A largely nonpolar patch of protein surface poses a problem of fit and of solvation: a binder has to cover it closely without stranding polar groups away from water. The target here is a polyketide cyclase/dehydrase from Micrococcales, possibly a single domain of the protein, and its site combines such a patch with a few polar and charged side chains. All structures and binding outcomes described here are computer predictions, not measurements.

Target sequence: MTGGGHSAEDADRPAVPRVVRRRVVEAGVDDVWALVGNLREHERLIPLTKIAAPDRTVRAGDRVVAVSARFVVDRMSVLAVRETQRGARWAELEKTGPLLAGRAHVAVRPCGPRSTLVVWAEDVTFAPLAGSVAGRLADAVQDIVLTAMCDLALARLARLV

Starting binder sequence: VLRKILDLLKKLFKKTFKRFKKYIKNGGDPTKIAIDFFFLYILVQLFAIVADEYDEEKKRKKQ

Folding the sequences together gives this model.
């Protein structure tokens, strides 16, 4: 990953992730980030999934492996973690294969003392079919399923806080 | 209804997994192998979503 990815030529590609889900959660931003910003805790949000990740607040360079139903392996690296003075927090991940490629991010922003906006975004391609008509169809189907899964994860988050 | 959907997803997974293994053993077309693996991947995700809803429905019935 280099600074070349910030060129004006990137205007031909959507900057907006294909799947973006939002939810306002009835908890303060620190309590919400304790779950969203700890990637090990994501196994409480995503059904049938075990996650190998540091059990602490995420840092850039962290490696994450998620295994769904004991056979679907999703490897990720944390590219960046940011926090603003106003308490907003953001983490960006890269899917490193072998099956999934792309980016994901999670963000939290305080809306009030017990109110936090959570954003979960995925822009993911099924790598074995990339560049084909079948691959474009596969990605469209995956986007629908990811939308449902992200909403489920956000609903679980809302119940845990 | 949710139980019937879970049973269907299990059946589809087993059928597709059997075909996927055949393609691998027989040195099948890599594109067909990738499509079957994608389908297995999607079935897992759908199963997880529906199973979560089924478990939540069971909690409501115990109330």
């Amino acid at each position: 990953m280099t600074g070349g990815g910030h060129s004006a030529e990137d205007a031909d590609r959507p900057a907006v992730p294909r799947v973006v889900r939002r939810r306002v959660v009835e908890a303060g931003v620190d309590d919400v980030w304790a779950l969203v910003g700890n990637l090990r805790e994501h196994e409480r949000l995503i059904p049938l999934t075990k996650i190998a990740a540091p059990d602490r607040t995420v840092r850039a360079g962290d490696r994450v492996v998620a295994v769904s139903a004991r056979f679907v392996v999703d490897r990720m690296s944390v590219l960046a973690v940011r926090e603003t003075q106003r308490g907003a927090r953001w983490a960006e991940l890269e899917k490193t294969g072998p099956l999934l490629a792309g980016r994901a991010h999670v963000a939290v922003r305080p809306c009030g003392p017990r109110s936090t906006l959570v954003v979960w975004a995925e822009d993911v391609t099924f790598a074995p079919l990339a560049g084909s008509v079948a691959g474009r169809l596969a990605d469209a189907v995956q986007d629908i399923v990811l939308t449902a899964m992200c909403d489920l994860a956000l609903a679980r988050l809302a119940r845990l806080v | 209804v949710l139980r019937k959907i879970l049973d269907l997803l299990k059946k589809l997974f087993k059928k597709t997994f059997k075909r996927f293994k055949k393609y691998i053993k027989n040195g099948g077309d890599p594109t067909k192998i990738a499509i079957d693996f994608f389908f297995l991947y999607i079935l897992v995700q759908l199963f997880a979503i529906v199973a979560d809803e089924y478990d939540e429905e069971k909690k409501r019935k115990k109330q």

The binder is a 63-residue minibinder that meets the target mainly through its second helix. Each design is made from the best one so far, called the parent, and compared with it.

## Design 1: Thr31Ile

Binder Thr31, early in helix 2, only grazes target Leu129. Thr31Ile scores about level with the parent and is not kept. The isoleucine is just as distant a neighbor of Leu129, and binder Tyr41 loses contact with target Leu100. Added hydrophobicity seems to find little to cover here.

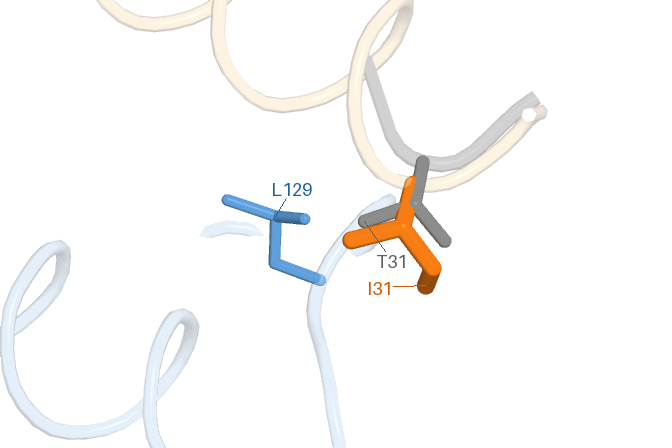
Thr31Ile beside Leu129, with the old side chain in gray, the new one in orange and target residues in blue. The close-ups each come from a single predicted structure, whose polar contacts are dashed; the text follows the consensus of the predictions, so the two can differ.

## Design 2: Tyr41Phe

In helix 2, binder Tyr41 lies against target Val72 and Leu100, and both touches and hydrogen-bonds to Gln142. The calculation favors Tyr41Phe, which becomes the parent. Phe41 retains Val72 and Leu100 and adds Leu99 and Phe126. Target Gln142 now hydrogen-bonds to binder Gln45 and touches binder Ile42. Removing the hydroxyl probably lets the ring settle into a nonpolar pocket while Gln142 finds another partner.

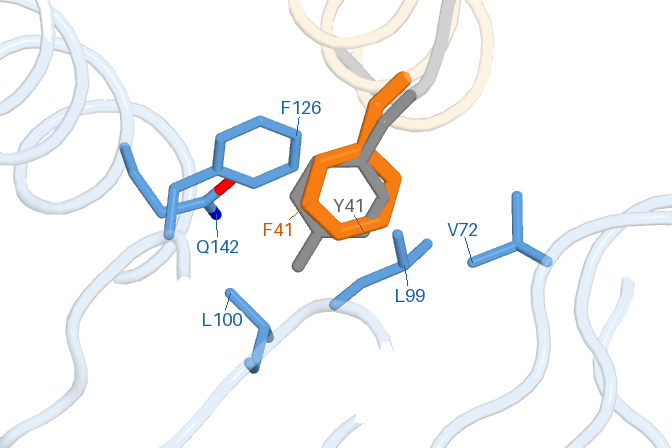
Tyr41Phe with target Val72, Leu99, Leu100, Phe126 and Gln142.

## Design 3: Gln45Glu

Binder Gln45, one turn further along, hydrogen-bonds to target Gln142 and rests on Val145 and Met149. Gln45Glu scores below the parent and is dropped. Glu45 holds only Val145, although binder Leu40 gains target Phe71 and binder Phe41 gains Gln142. The likely cost is a carboxylate in nonpolar surroundings, without the hydrogen bond that the amide made.

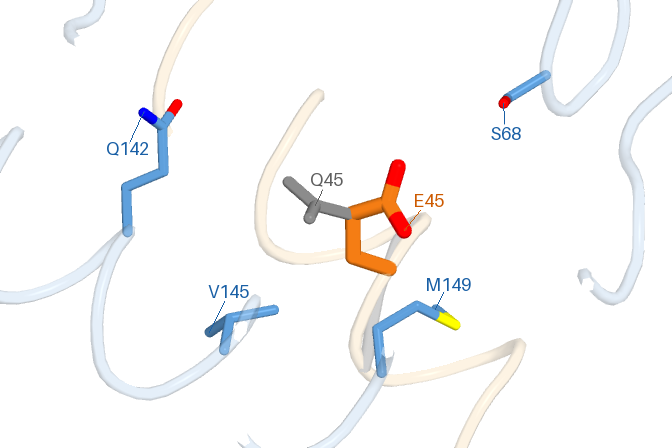
Gln45Glu with target Ser68, Gln142, Val145 and Met149.

## Design 4: Asp29Ser

Binder Asp29 sits in the loop between the helices and has no lasting contact with the target. The calculation has no real preference between Asp29Ser and the parent, which stays. Serine makes no steady contact either, consistent with a position outside the interface.

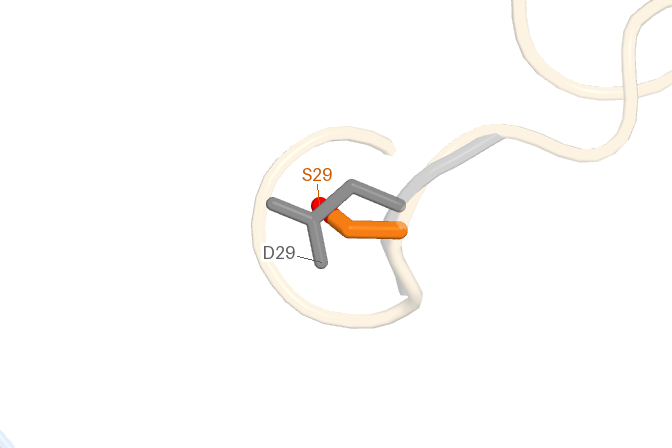
Asp29Ser, with no target residue near enough to be drawn.

## Design 5: Phe38Glu

The ring of binder Phe38, in helix 2, contacts target Phe126, Ala138, Val141 and Gln142. Phe38Glu is strongly disfavored and is discarded. Glu38 keeps only Phe126 and Ala138, and its charge comes close to that of target Asp139. Binder Phe41 also loses Leu99 and Phe126, and binder Ile42 loses Gln142, though binder Phe37 gains Phe126. Lost ring packing and charge repulsion probably both contribute.

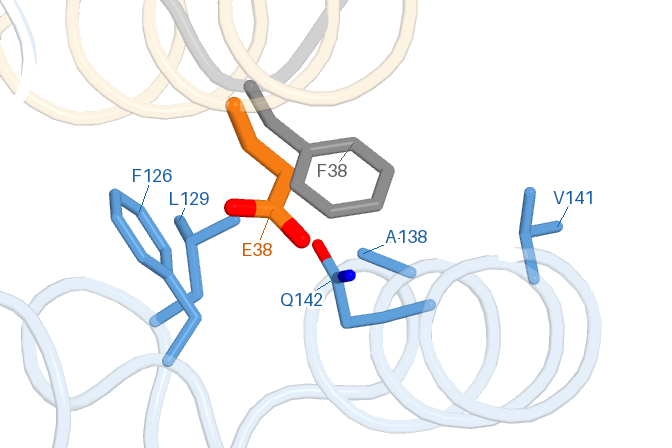
Phe38Glu with target Phe126, Leu129, Ala138, Val141 and Gln142.

## Design 6: Ile42Phe + Gln45Met

Binder Ile42 lies on Val141, Gln142 and Val145 of a target helix, and binder Gln45 touches Val145 and Met149 while hydrogen-bonding to Gln142. Ile42Phe + Gln45Met scores far below the parent and is rejected. No reliable binding arrangement emerges. The ring may be too bulky, and methionine cannot replace the amide's hydrogen bond, but the two effects cannot be separated.

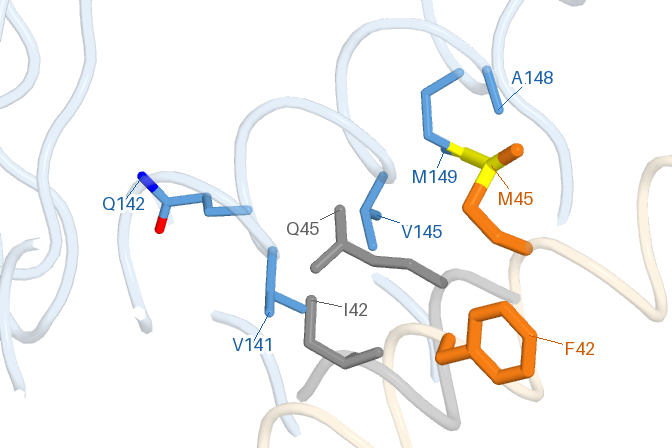
Ile42Phe + Gln45Met with target Val141, Gln142, Val145, Ala148 and Met149.

## Design 7: Ala48Glu

Binder Ala48, in helix 2, faces Pro47 and Leu48 of a target loop. Ala48Glu is disfavored by the calculation, so the parent stands. Glu48 keeps both contacts and reaches target Met149, and binder Phe47 picks up target Leu48. A longer side chain evidently fits, so the penalty more likely comes from placing a charge among nonpolar groups.

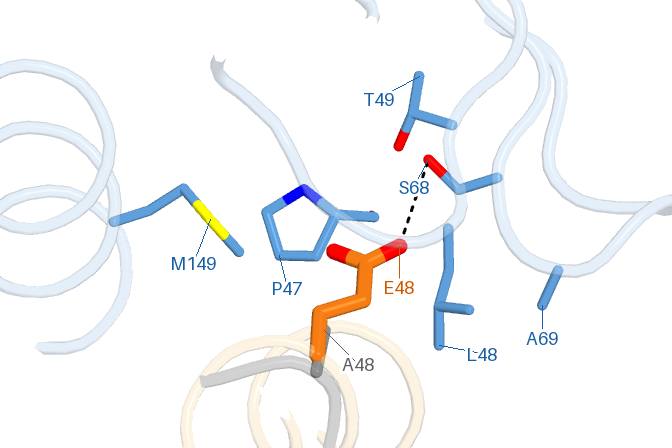
Ala48Glu with target Pro47, Leu48, Thr49, Ser68, Ala69 and Met149.

## Design 8: Ala48Lys

Ala48Lys puts the opposite charge in place of the binder methyl group that meets target Pro47 and Leu48. It scores far below the parent and is set aside. The binder can no longer be placed with confidence. Taken with the glutamate, this suggests that the spot accommodates charge of either sign poorly.

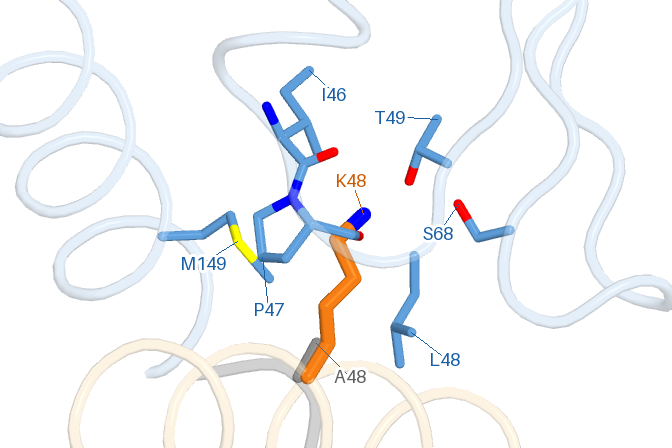
Ala48Lys laid onto the parent's pose, with target Ile46, Pro47, Leu48, Thr49, Ser68 and Met149.

## Design 9: Phe37Met + Glu56Gln

Binder Phe37, in helix 2, rests on target Phe71 and Leu99, while binder Glu56, toward the helix's far end, forms a salt bridge with target Arg159. Phe37Met + Glu56Gln scores above the parent and replaces it. Met37 contacts target Pro128 instead, and Gln56 only brushes Arg159. Binder Ala34 gains Pro128, Phe41 gains Gln142 and Phe47 gains target Leu48, while Phe38 loses Gln142 and Val44 loses Ala69. The helix may seat somewhat better, but neither change can be credited alone. The Arg159 salt bridge appears dispensable, at least in this combination.

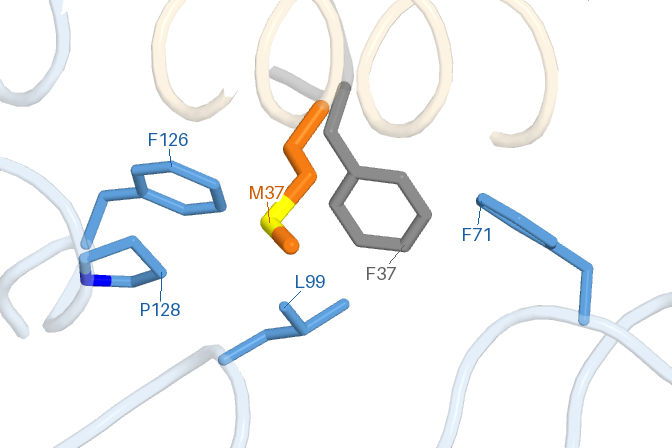
Phe37Met with target Phe71, Leu99, Phe126 and Pro128.

## Design 10: Asp52Gln

Binder Asp52, in helix 2, touches target Pro47 and Leu152 and forms a salt bridge with Arg156. The calculation strongly disfavors Asp52Gln, and it is not retained. Gln52 still meets Leu152 but offers Arg156 only a neutral hydrogen bond and leaves Pro47. Binder Ile49 loses Leu152, while binder Val44 regains Ala69. A short, charged side chain probably both pairs with the arginine and allows close packing nearby.

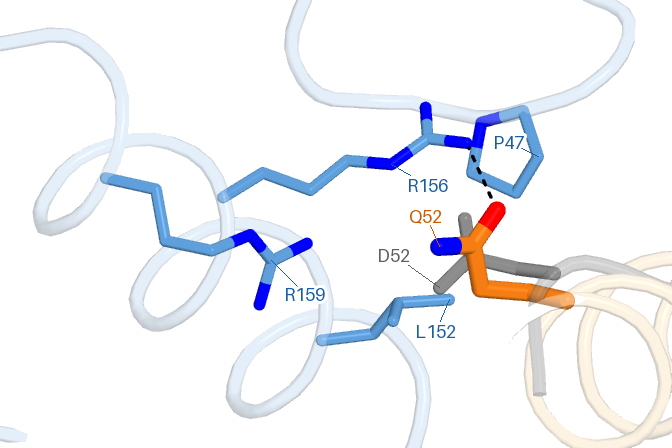
Asp52Gln with target Pro47, Leu152, Arg156 and Arg159.

## Design 11: Phe38Met

In the current parent, binder Phe38 covers target Phe126, Ala138 and Val141. Phe38Met falls far below the parent and is dropped. Met38 loses Val141, and the contacts gained by binder Val44, Gln45 and Leu46, with target Ala69, Met149 and Val145 respectively, do not make up for it. Since an uncharged replacement also fares badly, the breadth and rigidity of the ring probably matter in themselves.

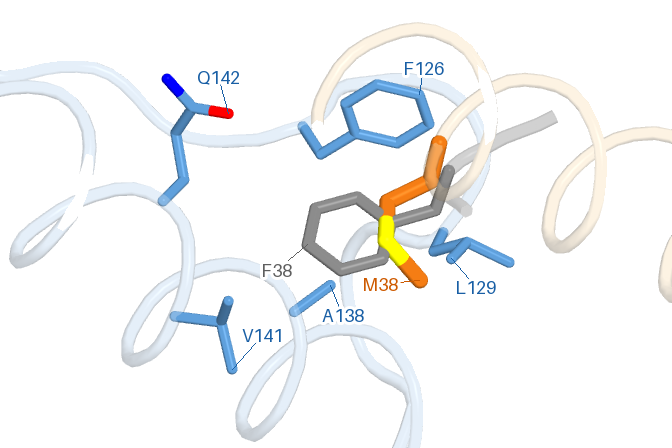
Phe38Met with target Phe126, Leu129, Ala138, Val141 and Gln142.

## Design 12: Ala48Met

Binder Ala48 still contacts only target Pro47 and Leu48. Ala48Met is favored by the calculation and becomes the parent. Met48 keeps those contacts and extends to target Ser68 and Met149, while binder Ile42 loses Gln142. Methionine appears to fill the space that glutamate reached into, without the cost of burying a charge.

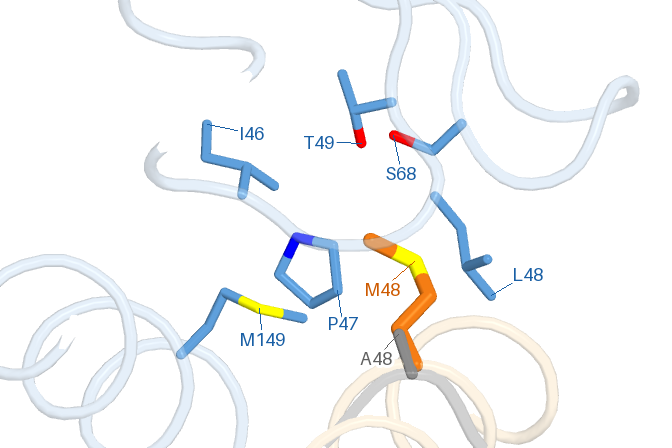
Ala48Met with target Ile46, Pro47, Leu48, Thr49, Ser68 and Met149.

## Design 13: Gln45Glu + Ile49Val

Binder Gln45 hydrogen-bonds to target Gln142 and touches Val145, and binder Ile49, a turn later, lies against Ala148, Met149 and Leu152. Gln45Glu + Ile49Val scores far below the parent, which is retained. The modelled complex has no dependable geometry. Gln45Glu was already disfavored in an earlier parent, and the shorter valine may leave a gap as well, though its share is not isolated.

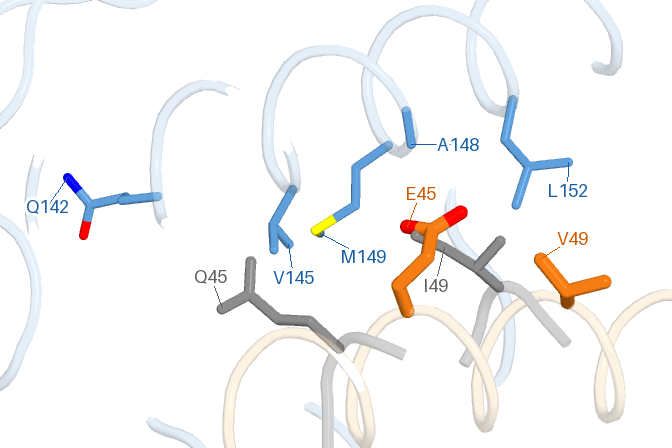
Gln45Glu + Ile49Val with target Gln142, Val145, Ala148, Met149 and Leu152.

## Design 14: Phe41Val + Met48Phe

Binder Phe41 sits among target Val72, Leu99, Leu100, Phe126 and Gln142, and binder Met48 among target Pro47, Leu48, Ser68 and Met149. Phe41Val + Met48Phe is heavily disfavored and goes no further. The position of the binder becomes uncertain. Valine may underfill the first pocket and a rigid ring may crowd the second, and either could account for the result.

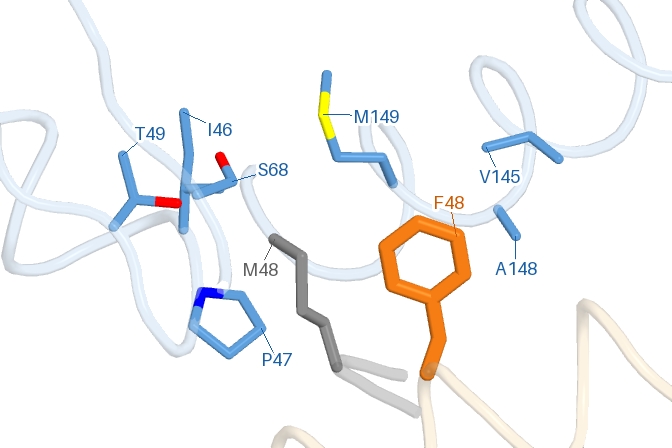
Met48Phe with target Ile46, Pro47, Thr49, Ser68, Val145, Ala148 and Met149.

## Design 15: Arg3Lys + Lys10Ala

Binder Arg3 and Lys10 belong to helix 1, and neither has a persistent contact with the target. Arg3Lys + Lys10Ala scores far below the parent and is not adopted. The replacements make no steady contact either, so the contacts do not explain the drop.

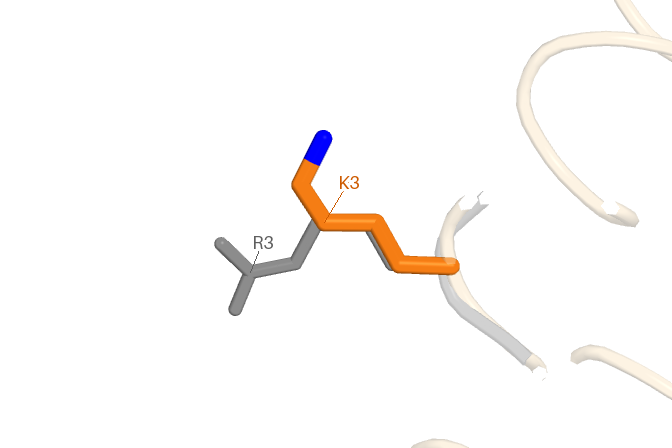
Arg3Lys, with the parent binder laid onto the new pose and no target residue near enough to be drawn.

## Design 16: Ile49Leu

Ile49Leu swaps an isomer into the binder position that contacts target Ala148, Met149 and Leu152. The calculation strongly disfavors it, and the parent is unchanged. No trustworthy pose is found. Because size and hydrophobicity are nearly the same, the result suggests that the fit against this target helix depends on isoleucine's particular shape.

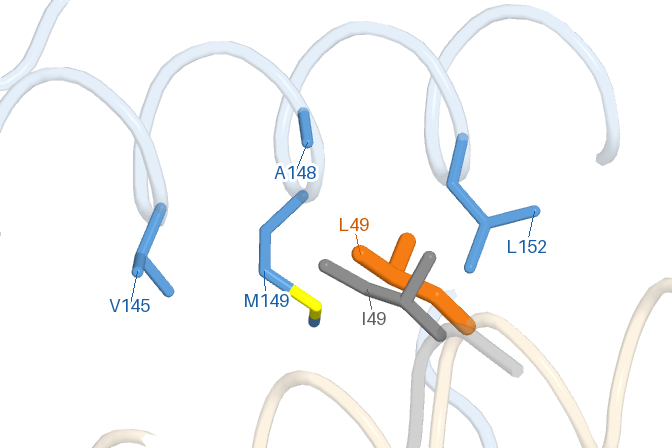
Ile49Leu with target Val145, Ala148, Met149 and Leu152.

## Design 17: Phe47Tyr

Binder Phe47, in helix 2, leans on target Leu48. Phe47Tyr scores about the same as the parent and is not carried forward. Tyr47 makes the same contact, and its hydroxyl presumably remains in solvent at the edge of the interface.

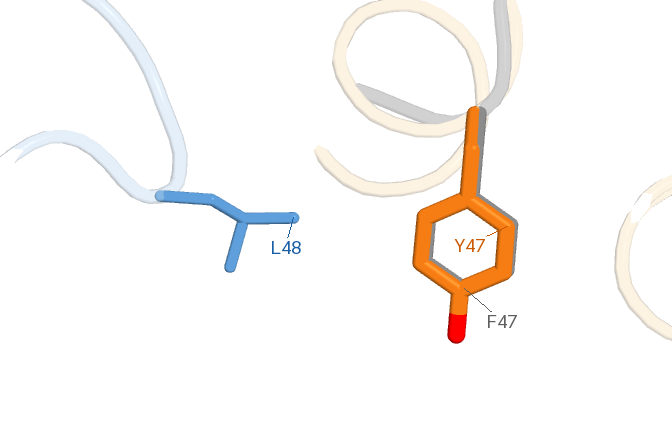
Phe47Tyr with target Leu48.

## Design 18: Thr31Asp

Binder Thr31 remains in only marginal contact with target Leu129. Thr31Asp is strongly disfavored by the calculation and is rejected. Asp31 is equally marginal, so the contacts offer no explanation. Given that isoleucine was tolerated, the added charge is a possible cause.

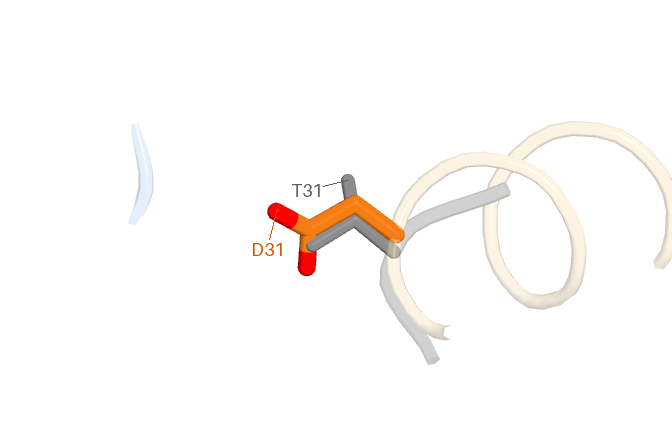
Thr31Asp, with no target residue near enough to be drawn.

## The best design and the requirements of the site

The best design overall is design 12, which carries Phe37Met + Tyr41Phe + Ala48Met + Glu56Gln and scores far above the starting binder. Its interface is predicted with confidence.

Final binder sequence: VLRKILDLLKKLFKKTFKRFKKYIKNGGDPTKIAIDMFFLFILVQLFMIVADEYDQEKKRKKQ

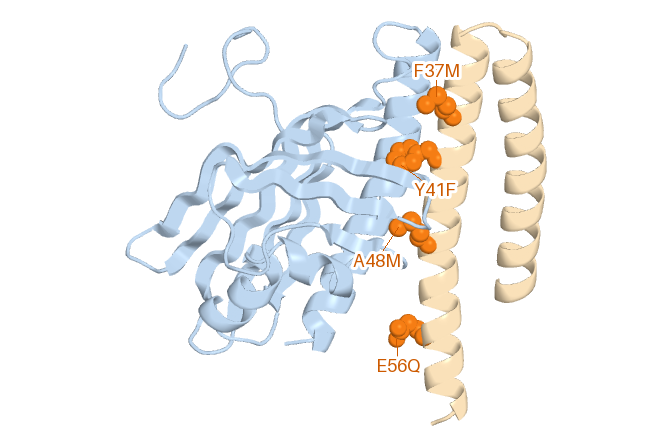
The whole final complex, with the target in pale blue, the binder in pale orange and side chains that differ from the start as orange spheres.

The predictions favor a closely fitted nonpolar face on binder helix 2. Phenylalanine is preferred at binder position 38, over target Phe126, Ala138 and Val141, and at 41, against Val72, Leu99, Leu100 and Phe126. Position 48 does best with a long, uncharged methionine spanning target Pro47, Leu48, Ser68 and Met149, and position 49 with isoleucine on Ala148, Met149 and Leu152. Binder Ile42 completes the face over Val141 and Val145, although it was never changed alone.

Two polar residues are also favored: a neutral glutamine at binder 45 that hydrogen-bonds to target Gln142, and an aspartate at 52 that pairs with Arg156. There is more latitude at the margins, where Ser29, Ile31 and Tyr47 are tolerated, and Met37 with Gln56 is favored as a pair.

The predictions argue against negative charge at binder positions 31, 38 and 45, either charge at 48, and a neutral glutamine at 52. They also disfavor seemingly conservative replacements in the core, namely methionine at 38, tyrosine at 41 and leucine at 49. Lack of contact does not make a position safe to change, since the paired changes in helix 1 are strongly disfavored too.